# Substitutions in a minibinder against [ribosomal protein bS18]-alanine N-acetyltransferase

The target is [ribosomal protein bS18]-alanine N-acetyltransferase from Pseudomonadota.

Target sequence: MLPADLDEVLALEQSVYPHPWSRGNFSDSLAVGYHAWVLRDQGALAGYFLLMGAPDEAHLLNVSVAAARQGQGLGRYLLDKVAACARGLAAQSLLLEVRPSNERARAIYQRYGFVEIGRRKAYYPAHNGQREDAIVMRVVL

Starting binder: DAEAERILRELAEAHRELERLGQDDPSKEAERQRVLARMKELPERLNRELAKIPDRARRRQLTRRAYYLRPGFEYFRSYRQ

Predicted complex (target, then binder):
């Protein structure tokens, strides 16, 4: 993922999430050197991910597939690429946070082998100034 | 261990500075980029120092402190205020 990709990435982000990352979130992520990648199919942006390395583990910060491309196995394809990147960082496990209300993502992560290991209270913004917990999930690599 | 603690304090200072600067003031963008450059270097240094600590529980304790100080987590920007 390069700065020149951000217009397309932000448009995709805004099209698939009710609480999208800001442009500042993506640009700050690039500036601090997170592992950020795009998936292109014949030049068209099909998806992306951002990964942060830490000792013994890696954190999947964001992963997205274009709405028109969902249901075609690209979610698993991207998770395979995330896992390969995490292994390249010598991570022994991969962690993420997900909203309990995001049932589609939770099902994808569960089928991939992620298991719930905890929760973070009031982690995410929600409608009308309310907040939603995060489910913390992990897969062994 | 003392070097990892010093790096965590520097990261905490950089985190607070980034929060004070915000994201939407163009007059502060150069200052923001200087803080972000520090926040790029400090985690790399921290990870090298943590690799020298044989006690896994101690490494995990220090790693957890760093999670709350890094940009790009919604937890650090969206949910504590």
């Amino acid at each position: 993922m390069l700065p020149a990709d951000l217009d397309e990435v932000l448009a995709l982000e805004q099209s698939v999430y009710p609480h999208p990352w800001s442009r500042g979130n993506f640009s700050d992520s690039l500036a601090v050197g997170y592992h950020a990648w795009v998936l292109r199919d014949q030049g068209a942006l099909a998806g992306y991910f951002l990964l942060m390395g830490a000792p013994d583990e890696a954190h999947l910060l964001n992963v997205s597939v274009a709405a028109a491309r969902q249901g075609q196995g690209l979610g698993r394809y991207l998770l395979d690429k995330v896992a390969a990147c995490a292994r390249g960082l010598a991570a022994q496990s991969l962690l993420l946070e997900v909203r309990p209300s995001n049932e589609r993502a939770r099902a994808i992560y569960q089928r991939y082998g992620f298991v719930e290991i905890g929760r973070r209270k009031a982690y995410y913004p929600a409608h009308n100034g309310q907040r939603e917990d995060a489910i913390v999930m992990r897969v062994v690599l | 261990d003392a070097e990892a603690e010093r790096i965590l304090r520097e990261l905490a200072e950089a985190h607070r500075e980034l929060e004070r600067l915000g994201q939407d003031d163009p007059s502060k963008e150069a200052e923001r980029q200087r803080v972000l450059a520090r926040m790029k270097e400090l985690p790399e240094r921290l990870n090298r120092e943590l690799a020298k600590i044989p006690d896994r529980a101690r490494r995990r304790q220090l790693t957890r402190r760093a999670y709350y100080l890094r940009p790009g987590f919604e937890y650090f920007r969206s949910y504590r205020q």

Nothing here has been assayed: all structures and effects on binding are computed predictions.

## K40L, Y75H and S78F

Together, K40L, Y75H and S78F are predicted to weaken affinity. In the starting binder, K40 on helix 2 rests against target V32, while loop residues Y75 and S78 have no lasting partner. The variant cannot be placed reliably, so contacts cannot explain the loss. The start remains the incumbent.

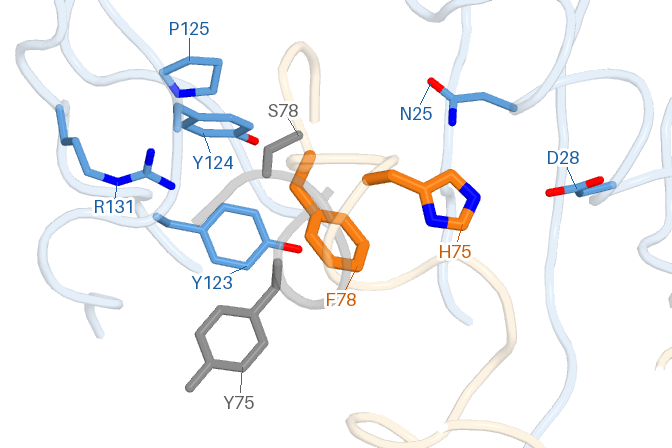
S78F and Y75H, overlaid on the earlier pose near target N25, D28 and P125, with old side chains gray, new ones orange and target residues blue. In every panel, a dashed line is a polar contact in that particular model; the text follows the consensus of the predictions, so the two can differ.

## T63N

The predicted binding call for T63N is essentially no change. On binder helix 3, both polar side chains only graze target A54 and P55, which may explain the indifference. The incumbent stays.

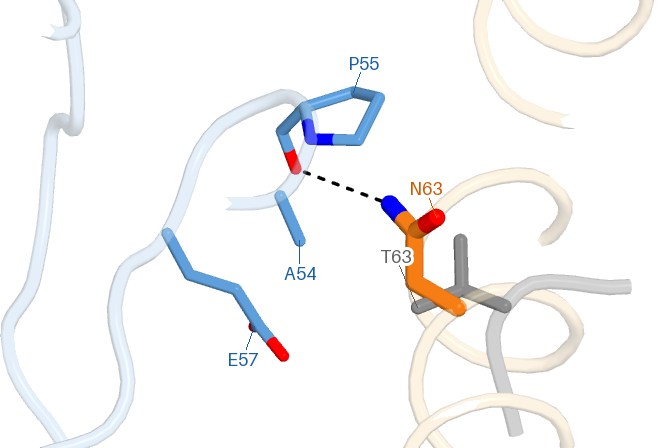
T63N beside target A54, P55 and E57.

## K40F, G72M and Y79K

With K40F, G72M and Y79K, the modelled complex seems far more loosely bound. In the incumbent, K40 meets target V32, loop residue G72 brushes target Y34, and Y79 lies against target Y124 and P125. Losing a flexible glycine or an aromatic ring could hurt, but the variant's placement is too uncertain to tell.

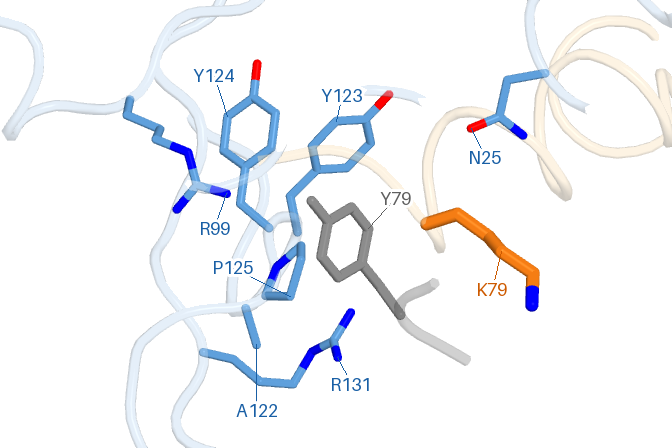
Y79K, overlaid on the earlier pose near target Y123, Y124 and P125.

## P71F

P71F is predicted to leave affinity about as it is. The binder's loop proline contacts target V32, whereas phenylalanine reaches target Y34 and L61 and makes a backbone hydrogen bond to target Y123. Binder E74 and Y75 gain polar contacts too, yet the added interactions bring no advantage, and proline stays.

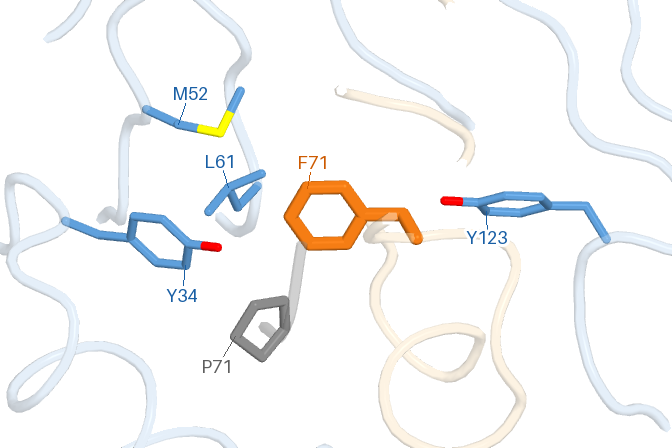
P71F near target Y34, L61 and Y123, with the old binder overlaid on the new pose.

## F73A

The computed call for F73A is a large gain in binding. Either residue at this loop position only skims target Y123, but binder Y68 now settles against that tyrosine. Removing a bulky ring that makes little contact may let its neighbours seat better. This design becomes the incumbent.

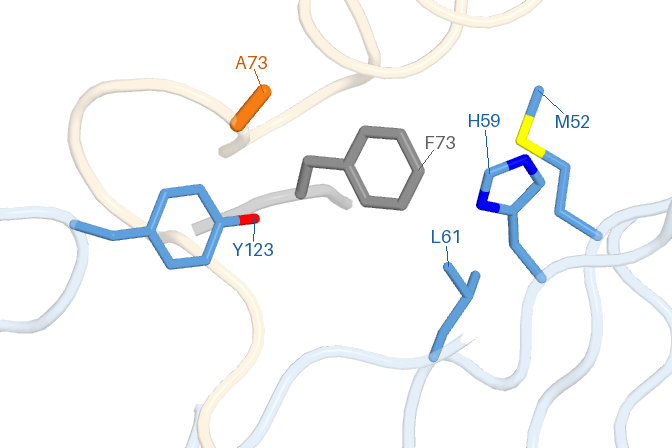
F73A with target M52, H59, L61 and Y123.

## Q23N, R56M and R77M

With Q23N, R56M and R77M, the predicted complex looks more loosely bound. Shortening binder loop residue Q23 forfeits a hydrogen bond to target S22, while position 56 on helix 3 stays peripheral. Binder M77 escapes arginine's like-charge pairing with target R131 and forms a backbone hydrogen bond with target L61, but gives up packing against target Y123. No single cause is isolated.

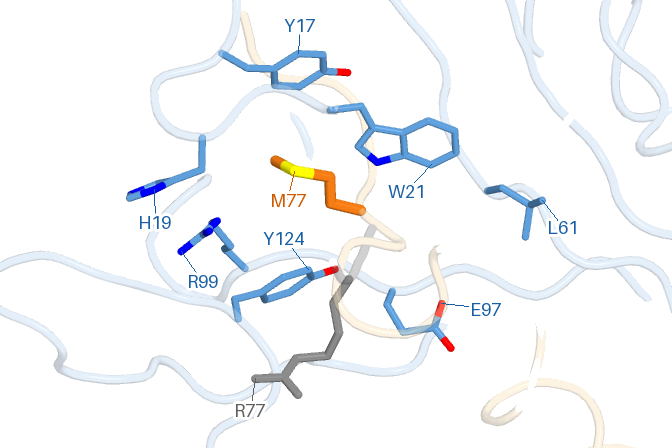
R77M near target W21, L61 and Y124, with the old binder overlaid on the new pose.

## Q23F

Q23F is expected to weaken affinity. The ring lies against target G24 and D28 but cannot reproduce glutamine's hydrogen bond to target S22. Asparagine also loses that bond, suggesting that this site needs both polarity and reach.

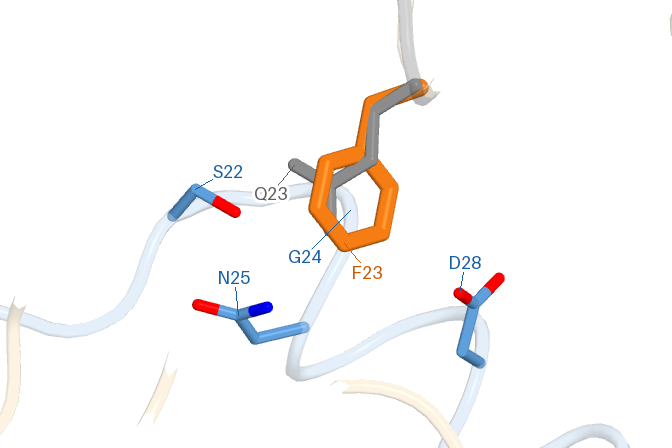
Q23F beside target S22, G24, N25 and D28.

## L50F and Y79F

For L50F with Y79F, the predicted binding call is a loss. Binder position 50, on helix 2, keeps its contact with target P55. The pose changes, and F79 leaves target W21 for a largely hydrophobic patch including V63, A105 and Y109, while binder R77 loses target Y123. The new packing may not repay that rearrangement.

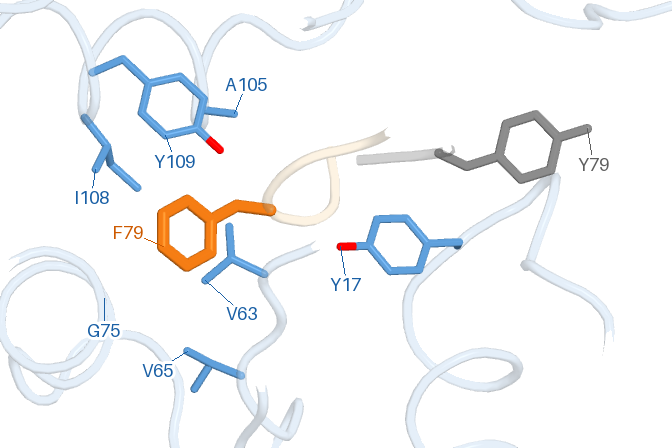
Y79F near target V63, A105 and Y109, with the old binder overlaid on the new pose.

## T63S and Y68D

With T63S and Y68D, both on helix 3, the modelled complex seems more tightly bound. Serine gives up threonine's contact with target E57. Aspartate trades tyrosine's hydrogen bond to target E97, and its packing against target R120 and Y123, for a salt bridge to R120. Either the charge pairing or the smaller residue at 63 could help. Both substitutions enter the incumbent.

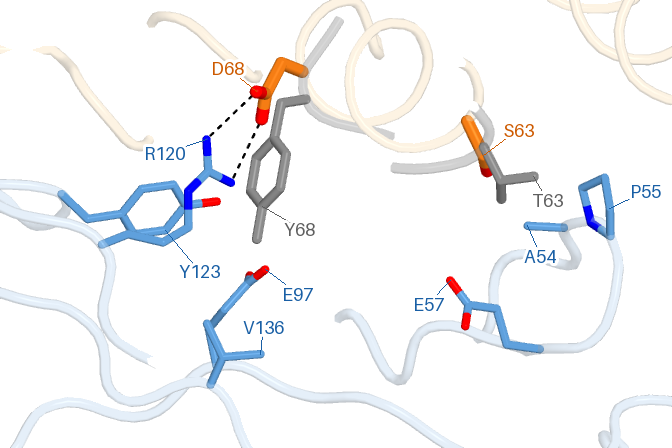
Y68D and T63S with target P55, E57, E97, R120 and Y123.

## R64M and D68R

R64M with D68R leaves predicted affinity roughly unchanged. On helix 3, M64 lightly contacts target E57, H59 and R120, where arginine had no stable partner. Binder R68 replaces the salt bridge with a positive charge near target R120, and the binder repositions. This tolerance suggests that the bridge is dispensable. Neither substitution is kept.

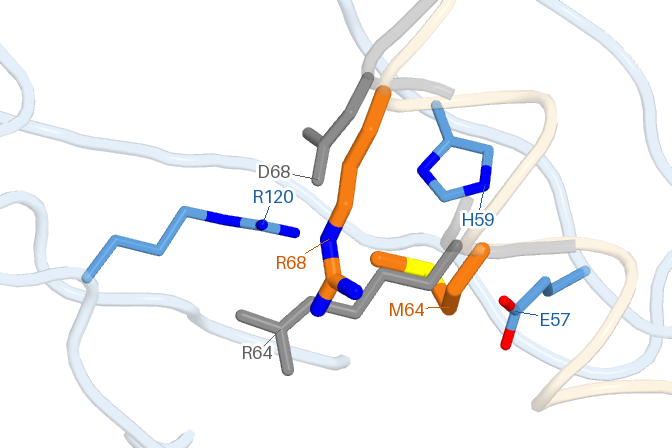
R64M and D68R beside target E57, H59 and R120.

## Y67T

The computed call for Y67T is a large loss of binding. From helix 3, tyrosine lies across target H59, L61 and E97 and hydrogen-bonds to E97. Threonine contacts only target M52. It is probably too short to cover these strand residues or deliver its hydroxyl to the carboxylate.

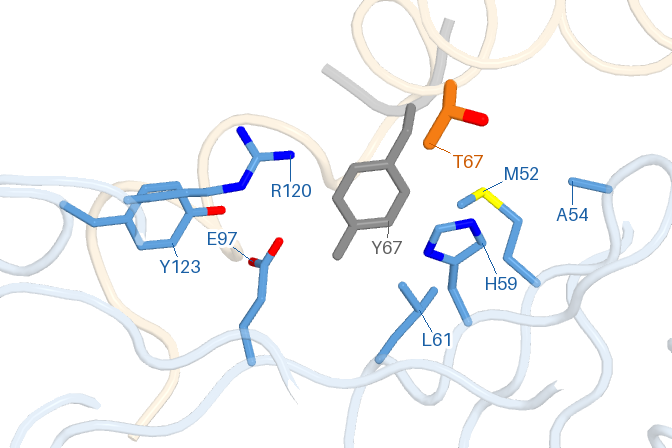
Y67T with target M52, H59, L61 and E97.

## L50M, D68Y and R77W

With L50M, D68Y and R77W, the predicted complex appears much more loosely bound. Binder M50 still meets target P55, and Y68 exchanges the salt bridge for its earlier contacts. In a changed pose, binder W77 loses arginine's contact with target Y123 and scarcely reaches target W21. That loop change is a plausible but unisolated cause.

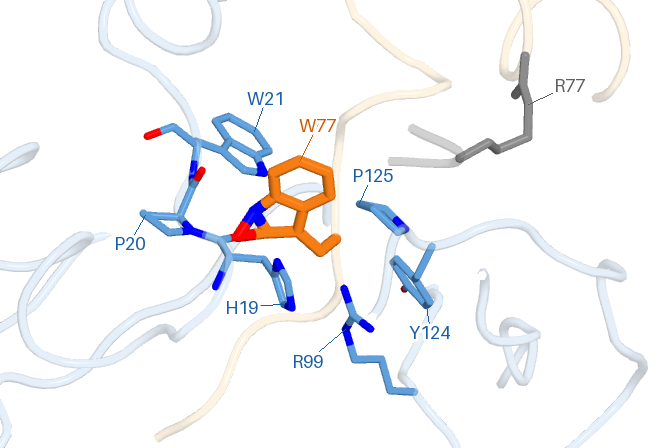
R77W near target W21, Y124 and P125, with the old binder overlaid on the new pose.

## Y75S and F76Q

Y75S and F76Q together are expected to leave affinity much as it is. Binder Y75 contacts target P20 and N25 and hydrogen-bonds to the P20 backbone; serine bonds to N25 instead. Binder Q76 keeps phenylalanine's contact with target W21 and adds N25. Polar residues seem adequate here, but the incumbent stands.

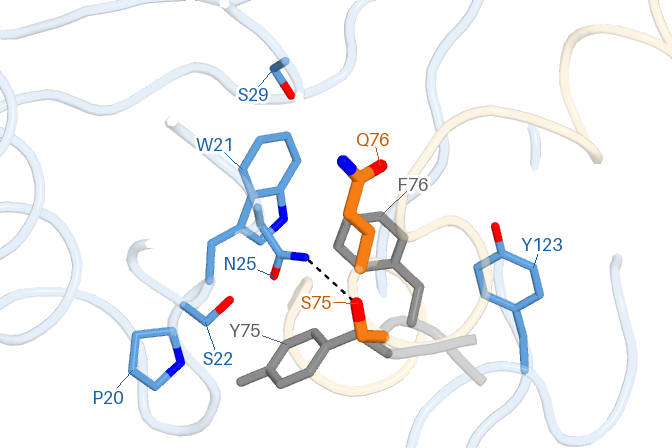
F76Q and Y75S beside target P20, W21 and N25.

## Q33I and R70P

For Q33I with R70P, the predicted binding call is a large loss. Binder position 33, on helix 2, loses a faint contact with target A31, and loop position 70 lets go of target L61. The binder moves, separating its L36 from target A31 and its P71 from target V32. Proline may distort the loop, though it is not tested alone.

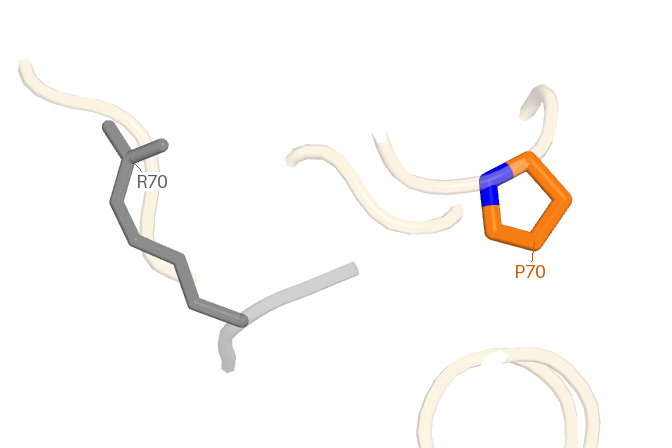
R70P, with the old binder overlaid on the new pose and no target residue near enough to draw.

## M39R, S78A and Y79A

With M39R, S78A and Y79A, the modelled complex seems far less tightly bound. The original residues only brush target V32, P125 and H19, respectively. Afterwards, R39 on helix 2 has no stable partner, and both alanines graze target R131. These faint contacts explain little, but the pose also changes and binder R77 loses target Y123.

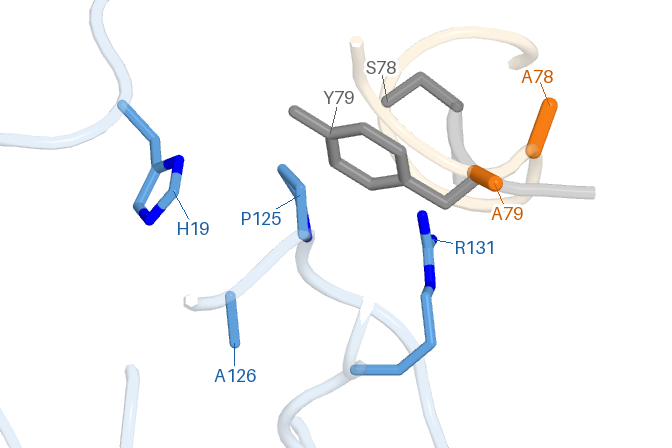
Y79A and S78A with target H19, P125 and R131.

## R59V, D68Y and Y75S

R59V, D68Y and Y75S together improve predicted affinity. On helix 3, valine exchanges arginine's salt bridge with target D56 for nonpolar contact with target P55. The binder shifts, and its R56 and R60 take over pairing with D56. Binder Y68 regains its hydrogen bond to target E97 and its packing against target R120 and Y123, while S75 only skims target W21 and N25.

D68Y and Y75S have each appeared in designs that brought no gain, but with different companions, so the credit stays with the combination. All three enter the incumbent.

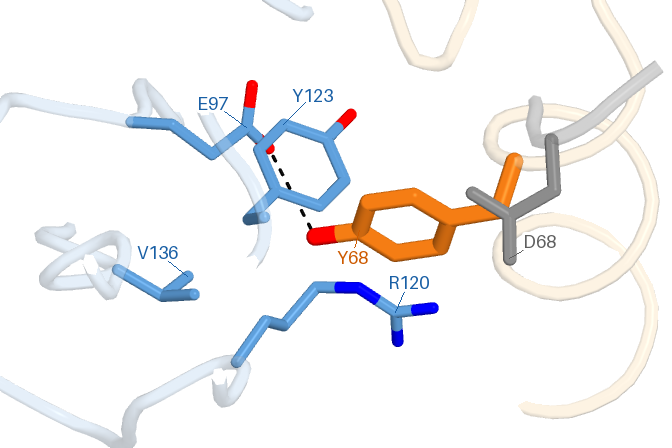
D68Y with target E97, R120, Y123 and V136.

## The resulting complex

This last incumbent ranks best overall, with a confidently modelled interface and far better predicted binding than the start. It carries R59V, S63 from T63S, F73A and Y75S, with position 68 back at tyrosine.

Final binder: DAEAERILRELAEAHRELERLGQDDPSKEAERQRVLARMKELPERLNRELAKIPDRARVRQLSRRAYYLRPGAESFRSYRQ

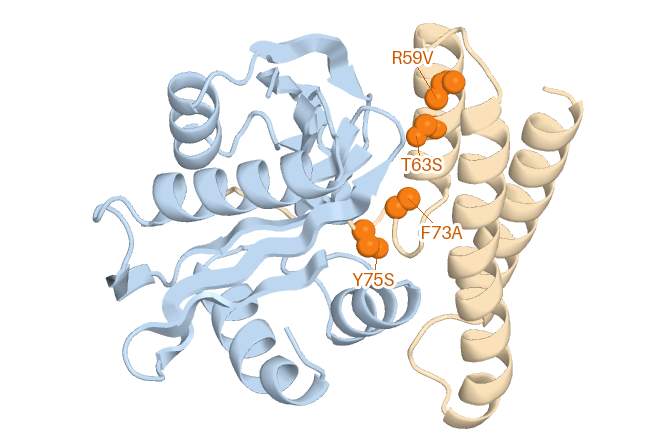
The whole final complex, with the target pale blue, the binder pale orange and side chains that differ from the start as orange spheres.

## What this target wants from a binder

The predictions favor tyrosine at binder position 67, covering target H59 and L61 and bonding to E97, and a small residue at 73. They also favor glutamine at 23, reaching target S22. Single substitutions support each of these preferences.

Evidence elsewhere comes from combinations and modelled contacts. In the best design, binder arginines 32, 56, 60 and 64 pair with acidic target D28, D56 and E57. Binder L36 covers target V32, while L50, V59 and the small S63 gather around target P55. Binder position 68 accepts tyrosine or a charged residue, depending on context, and 75 and 76 tolerate polar side chains.

The predictions argue against shortening binder Y67 or placing phenylalanine at 23 or 73. Less certainly, they disfavor proline at 70 and replacing K40, L50, R77 or Y79, all tested only alongside other substitutions. Extra contacts alone do not ensure stronger predicted binding.